The starting design was a 78-residue helical minibinder that lay with its first and third helices against the tRNA threonylcarbamoyladenosine biosynthesis protein TsaE from Alphaproteobacteria. All structures and effects described here came from computational prediction of the interface, and none was measured.

Target sequence: MPGFCKTYPLATENHTKLLAESLAKIAKKGDIFLLKGDLGAGKTMFVRCFIRFFLGERQEVPSPTFTMVQMYPTKDFMIWHLDLYRLKSPNELDEIGIEDAFYRGVSLVEWPERLENYKPKKFLFLLFENENNGRKVTVTSSEDWEKRLNDF

Starting binder sequence: MKDDDVQEFMLRFLKRVFRRYSKVLNEREIRILEKLLREIERMIEEGDDEDDPDLMELMQLFAQLFNEFRRRRRERRQ

The two are predicted to dock like this:
């Protein structure tokens, strides 16, 4: 059962930026962000703002749809931007050492359902939606994240 | 040991991802990236300064070029 579940409106790009920066400020080695959402619903902006928090406003953050794995080295940890849409088999995750990546880095994972047996127990799940009432994101956490988000 | 683990872990990851996803690259692109990896490895082995900004810049350059070279190859196929 998720420990935290809250929906945030993303009426403007600044809303998305503020959410991304707030999560980046508390991000630690081992944090895993599972991302799902429709094209144009705010996911790309969230990821860009999250990564730029660490690396600066000029940092290019292209889509990893075709590259599958993009790495962003920071002072304290590697940020992993993963898009698993094109994953052919879970064995590919073993080849890059995904368990070490999850444990030692900060991961932003698109198409997380392709993780199968590699799905982590501790994660923050973000569902980006673009509906008649406007854009929104629903943030659902594993139990251990609940305390970290109470002060959010 | 904590900071050493971080740099060695990052290098190991750069190598793993490079080995797994470099097959679409041409010989020149591969040589550029391999040269960068050798320099990164050299700087880590010297162990002068775990917070060396040149080391971090080199890792970031590798990642940026690797992503860009791969993206160009995939776009050409479309």
């Amino acid at each position: 059962m998720p420990g935290f579940c809250k929906t945030y409106p993303l009426a403007t790009e600044n809303h998305t930026k503020l959410l991304a920066e707030s999560l980046a400020k508390i991000a630690k080695k081992g944090d895993i962000f599972l991302l799902k959402g429709d094209l144009g619903a705010g996911k790309t902006m969230f990821v860009r703002c999250f990564i730029r928090f660490f690396l600066g406003e000029r940092q290019e953050v292209p889509s990893p749809t075709f590259t599958m794995v993009q790495m962003y080295p920071t002072k304290d940890f590697m940020i992993w931007h993963l898009d698993l849409y094109r994953l052919k088999s879970p064995n590919e995750l073993d080849e890059i050492g995904i368990e070490d990546a999850f444990y030692r880095g900060v991961s932003l994972v698109e198409w997380p359902e392709r993780l199968e047996n590699y799905k982590p127990k501790k994660f923050l799940f973000l569902l980006f939606e673009n509906e008649n009432n406007g854009r929104k994101v629903t943030v659902t956490s594993s139990e251990d994240w609940e305390k970290r988000l109470n002060d959010f | 040991m904590k900071d050493d683990d971080v740099q060695e872990f990052m290098l190991r990851f750069l190598k793993r991802v490079f080995r797994r996803y470099s097959k679409v690259l041409n010989e020149r692109e591969i040589r550029i990236l391999e040269k960068l990896l050798r320099e990164i490895e050299r700087m880590i082995e010297e162990g002068d300064d775990e917070d060396d900004p040149d080391l971090m810049e080199l890792m970031q350059l590798f990642a940026q070029l690797f992503n860009e070279f791969r993206r160009r190859r995939r776009e050409r196929r479309q």

Helix 1 covered a hydrophobic patch formed by target Met71, Met78, Trp80 and Ile96, and made salt bridges to target Glu92, Glu95 and Asp100. Helix 3 followed the target from Phe66 to Thr74. Each variant was compared with the reference, the best design so far, beginning with this one. Residues belong to the binder unless assigned to the target.

The first variant combined D5N and R19Y, at helix 1 positions with no lasting target contact. The pair was predicted to be neutral. Neither new side chain engaged the target, which probably explained the indifference.

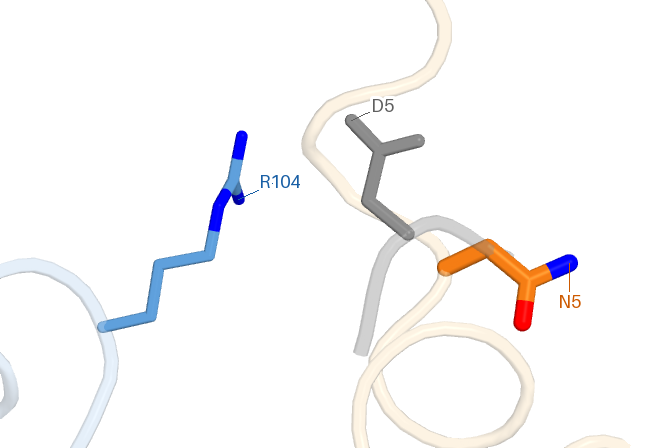
D5N near target Arg104, with the old side chain gray, the new one orange and the target blue. Here and below, any dashes link polar atoms that lie close in one sampled model; the text goes by what most predictions agree on, which may be fewer bonds.

F13W enlarged a helix 1 ring that rested against target Trp80, Gly97, Asp100 and Ala101. Predicted binding was essentially unchanged. Tryptophan kept most of these neighbors, apparently adding nothing useful, while Arg16 lost its salt bridge to target Asp100.

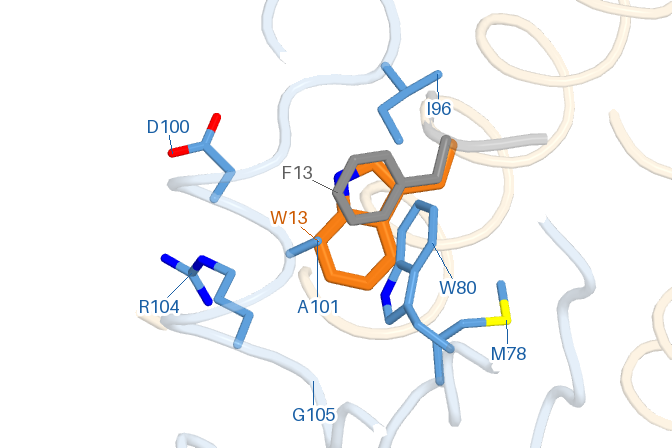
F13W among target Trp80, Asp100 and Ala101.

Next came M10Q, L14V and R20K in helix 1. Met10 had touched target Phe77 and Met78, Leu14 target Met71 and Met78, and Arg20 had paired with target Glu92 and Glu95. Together the swaps were predicted to diminish binding. Gln10 lost target Phe77, Val14 lost target Met78, and Lys20 bridged only to target Glu95. Thinner packing and reduced charge pairing could both have contributed.

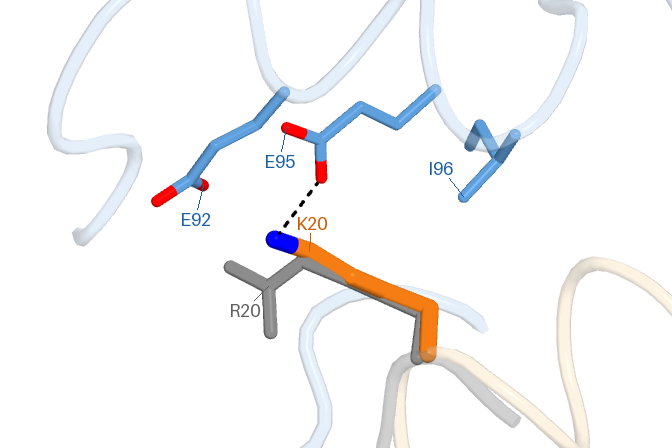
R20K beside target Glu92, Glu95 and Ile96.

F9Y and Y21V altered two helix 1 aromatics, Phe9 against target Asp100 and Arg104, and Tyr21 against target Met68 and Val69. This variant was predicted to be strongly deleterious. The binder shifted, Tyr9 hydrogen-bonded to the backbone of target Arg104, and Val21 made no steady contact. Phe13, Leu14 and Val17 also lost hydrophobic contacts, suggesting a poorly seated helix.

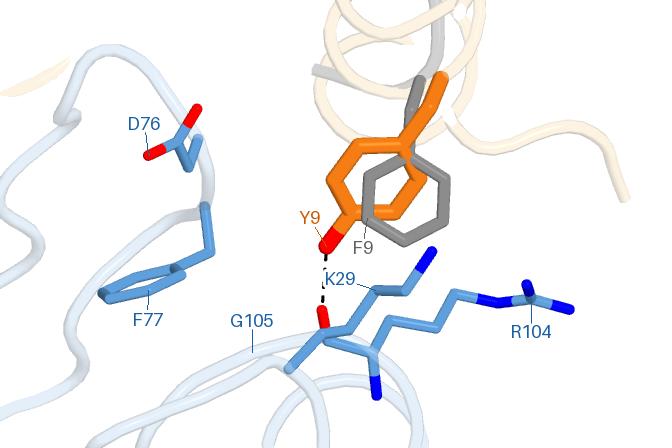
F9Y near target Lys29, Phe77 and Arg104, with the old binder overlaid on the new pose.

R16K replaced a helix 1 arginine that touched target Ile96 and paired with target Asp100. The prediction was neutral. Lysine kept the packing without the salt bridge, implying that the bridge was dispensable.

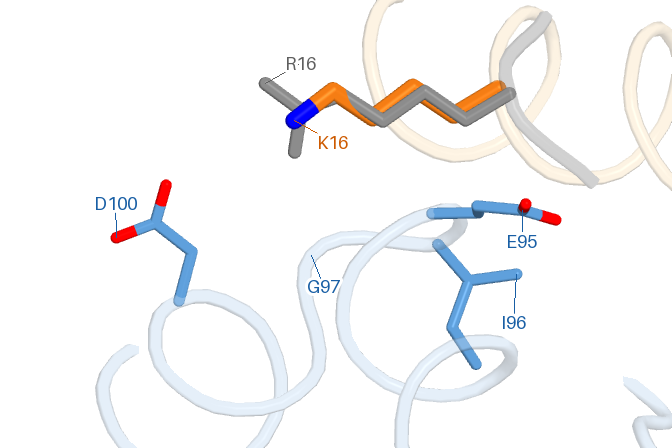
R16K beside target Ile96 and Asp100.

R16S removed the same arginine, while N67Y replaced a helix 3 asparagine lying against target Gln70. The pair was predicted to diminish binding sharply. The binder could no longer be placed reliably, leaving no contacts from which to judge either swap.

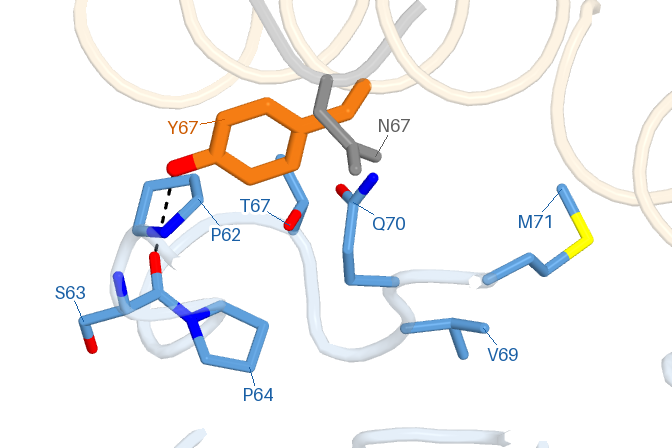
N67Y near target Val69, Gln70 and Met71.

D5Q changed a noncontacting helix 1 position, and M10F changed the methionine against target Phe77 and Met78. The predicted effect was strongly deleterious. Gln5 stayed free and Phe10 kept the same partners, so the contacts did not explain the loss, although a rigid ring might have fitted less well than methionine.

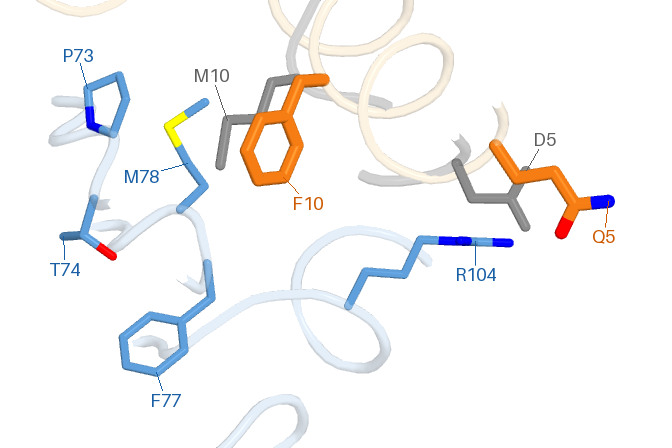
M10F and D5Q with target Phe77, Met78 and Arg104.

In helix 3, R74L replaced an arginine that lay against target Phe66 and hydrogen-bonded to its backbone. The swap was predicted to boost binding, and this variant became the reference. Leu74 contacted target Phe66 and Thr67, and Asn67 gained a hydrogen bond to the backbone of target Met71. A nonpolar side chain plausibly suited the aromatic ring on this target loop better than a charged one.

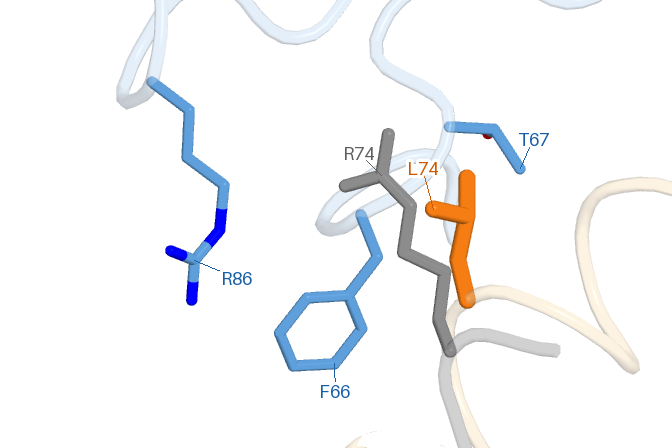
R74L beside target Phe66, Thr67 and Arg86.

Q7Y altered a helix 1 glutamine that had no persistent target partner. It was predicted to be neutral, presumably because tyrosine also stayed clear of the interface.

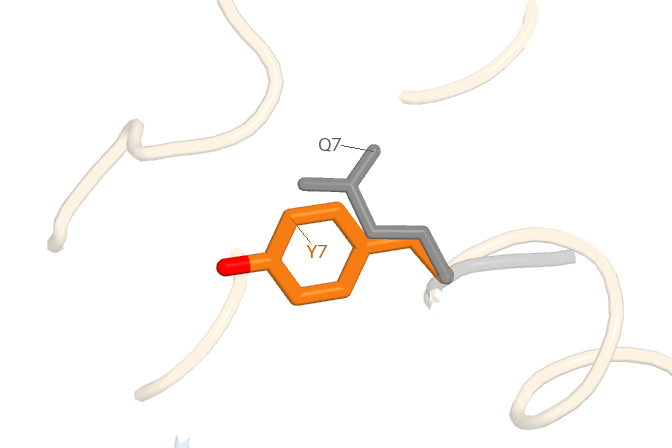
Q7Y, with no target residue near enough to be drawn.

F66I replaced the binder's own Phe66, a helix 3 residue resting on target Met71. This single swap was predicted to be highly deleterious. Isoleucine only grazed that methionine, and Met10, Phe13 and Leu14 lost contact with target Met78, Ala101 and Met71, respectively. The ring therefore seemed to support the seating of both helices.

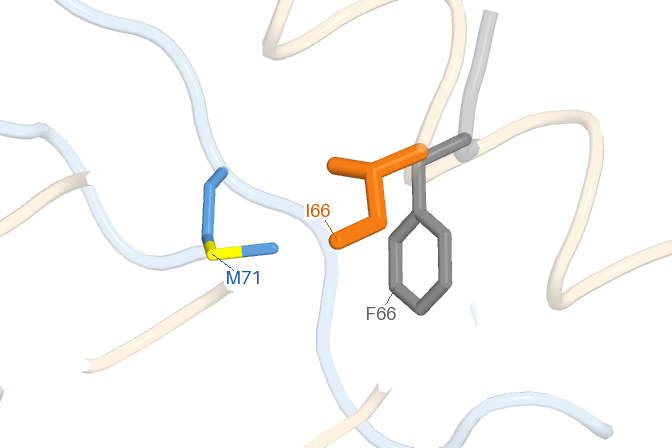
F66I beside target Met71.

Y21E, A63P and N67F were made together. Tyr21 had touched target Val69 and Ile96, Ala63 target Met71 and Pro73, and Asn67 target Gln70 and the Met71 backbone. Predicted binding diminished greatly, and no dependable arrangement of the complex emerged. Proline within helix 3, a charge beside hydrophobic residues and loss of asparagine's hydrogen bond were all possible causes.

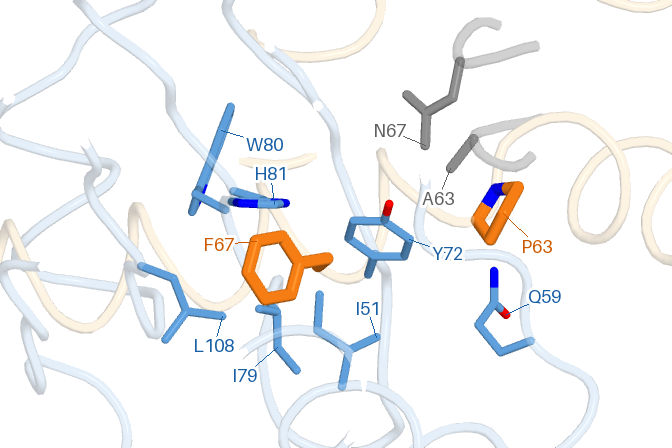
N67F and A63P overlaid on the earlier design's pose, with target Tyr72, Ile79 and Trp80.

V6W was paired with F13W in helix 1. Val6 had skimmed the target loop from Lys75 to Phe77, and Phe13 had sat among target Met78, Trp80, Asp100, Ala101 and Arg104. The combination was predicted to be deleterious. Trp6 reached target Asp76 and Trp13 added target Gly105, so the contacts offered no clear cause. The earlier neutrality of F13W cast suspicion on Trp6 or the combined bulk.

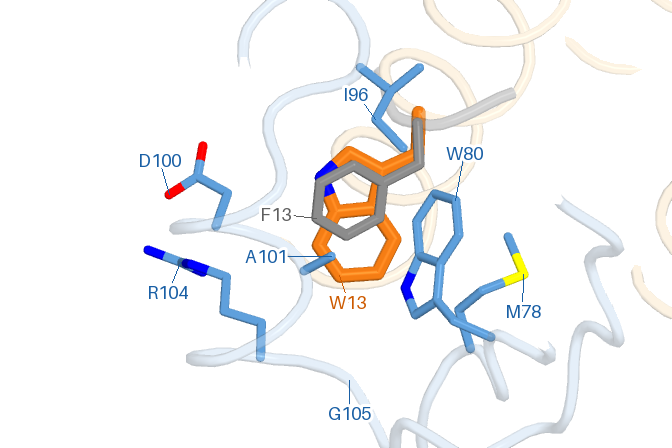
F13W among target Met78, Trp80, Arg104 and Gly105.

F9L and F13R removed the rings lying against target Arg104 and around target Trp80, respectively. These swaps were predicted to diminish binding. Leu9 kept its partner, while Arg13 hydrogen-bonded to the target backbone at Ile96 and Gly97 and took over Arg16's bridge to target Asp100. The polar gains may not have repaid lost packing against target Met78, Ala101 and Arg104.

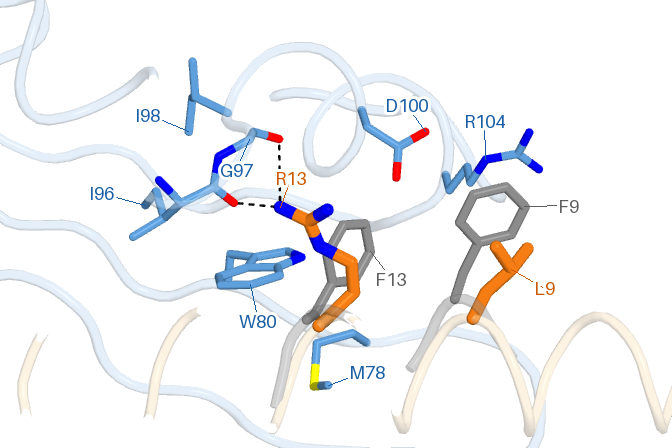
F13R and F9L with target Trp80, Asp100 and Arg104.

F13M replaced the same Phe13 ring, alongside R12K at a neighbor that only brushed target Asp100. The pair was predicted to be beneficial and was carried into the reference. Lys12 remained marginal, and Met13 packed against target Trp80 alone. Flexible methionine may have fitted the indole better, but the contacts did not establish this and neither swap was tested separately.

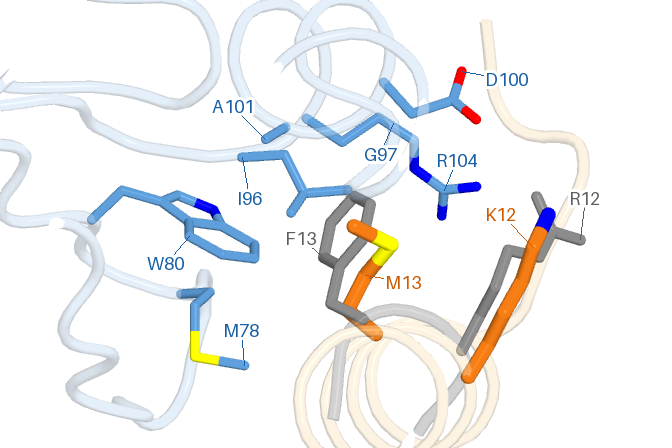
F13M and R12K with target Trp80 and Asp100.

M10Q and M59L exchanged two methionines, the first against target Phe77 and Met78, the second in helix 3 against target Pro73. The predicted result was neutral. Leu59 kept its contact, and Gln10 touched target Pro73 and Met78 while hydrogen-bonding to the target backbone at Thr74 and Phe77. Those bonds perhaps offset lost hydrophobicity, and the tolerance hinted that L14V or R20K lay behind the earlier loss involving M10Q.

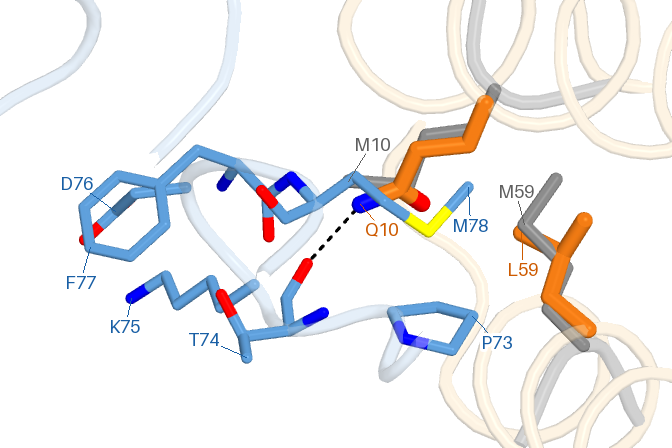
M10Q and M59L along target Pro73 to Met78.

M1D changed the N-terminal residue, which touched target Arg104, and F9Y changed the ring against target Asp100 and Arg104. Binding was predicted to stay about the same. Asp1 disengaged, while Tyr9 retained target Arg104 and hydrogen-bonded to the backbone of target Asp100. Tyrosine thus appeared acceptable, tentatively implicating Y21V in the earlier shift, although the reference had since changed.

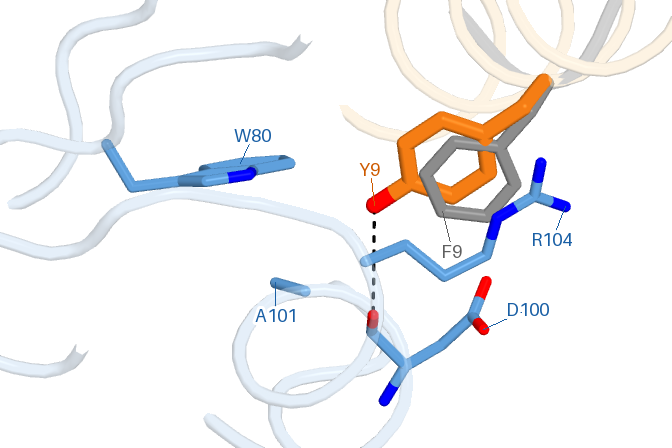
F9Y beside target Asp100 and Arg104.

M13Q, Y21L and R71A altered Met13 on target Trp80, Tyr21 on target Val69 and Ile96, and helix 3's Arg71 on target Pro62. The set was predicted to be neutral. Gln13 kept target Trp80 and bonded to the backbone of target Asp100, Leu21 kept target Ile96, and Ala71 scarcely reached target Thr67. Enough packing apparently survived without the tyrosine ring or the arginine.

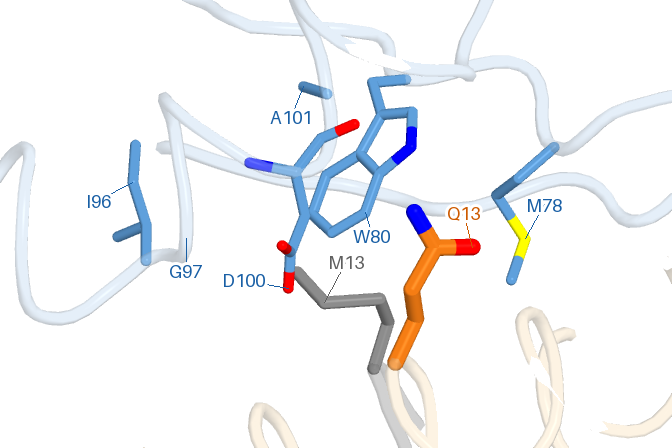
M13Q among target Trp80, Ile96 and Asp100.

K2E, Y21R and M56L changed a free lysine near the N terminus, the tyrosine on target Val69 and Ile96, and a helix 3 methionine on target Pro73 and Thr74. This variant was predicted to boost binding and became the reference. Glu2 stayed free, Leu56 added target Lys75, and Arg21 lay loosely near target Met68, Glu92, Glu95 and Ile96, while Arg20 lost its bridge to target Glu95. Broader loop packing or extra positive charge near the glutamates might have helped, but no swap was isolated.

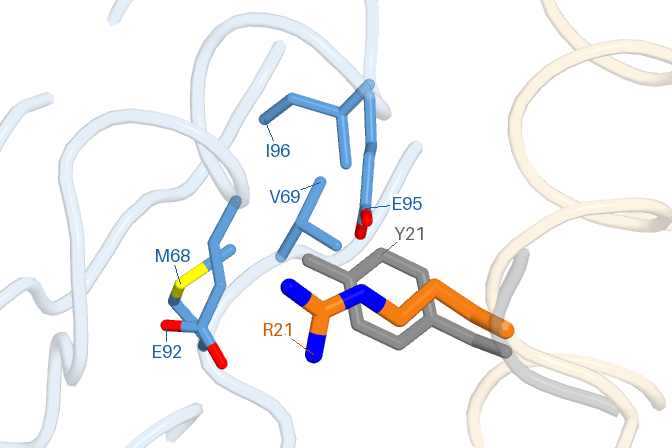
Y21R near target Met68, Glu92, Glu95 and Ile96.

That variant was the best overall. Carrying K2E, R12K, F13M, Y21R, M56L and R74L, it had a confidently modelled interface and was predicted to bind far better than the starting design.

Final binder sequence: MEDDDVQEFMLKMLKRVFRRRSKVLNEREIRILEKLLREIERMIEEGDDEDDPDLLELMQLFAQLFNEFRRRRLERRQ

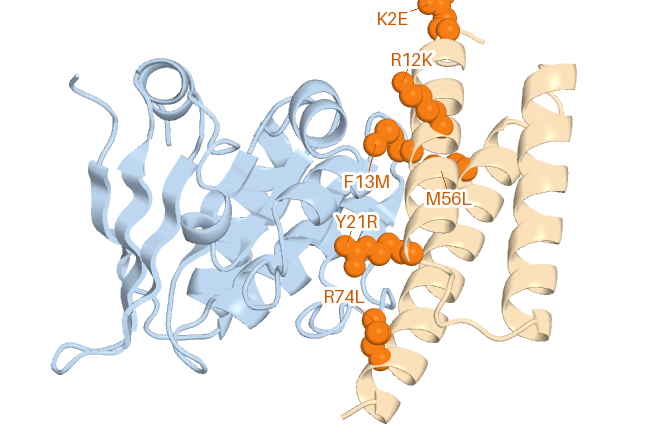
The final complex, with the target pale blue, the binder pale orange and the changed side chains as orange spheres.

Overall, the predictions favored hydrophobic cover of target Met71, Met78 and Trp80 by Met10, Met13, Leu14, Val17 and the binder's aromatic Phe66, with glutamine tolerated at 10 and 13 where it bonded to the target backbone. Along helix 3 they favored leucine at 74 against target Phe66, and the best design had nonpolar residues at 56 and 59, a small Ala63 by target Pro73, and backbone hydrogen bonds from Gln60, Asn67 and Arg70. It also kept an aromatic ring at 9 against target Arg104 and arginines at 16, 20 and 21 near the target's acidic stretch, without needing the original salt bridges. The predictions disfavored isoleucine at 66 most clearly. On the evidence of combined swaps only, they also argued against tryptophan at 6, phenylalanine at 10, arginine at 13, valine at 14 or 21, proline at 63 and aromatics at 67.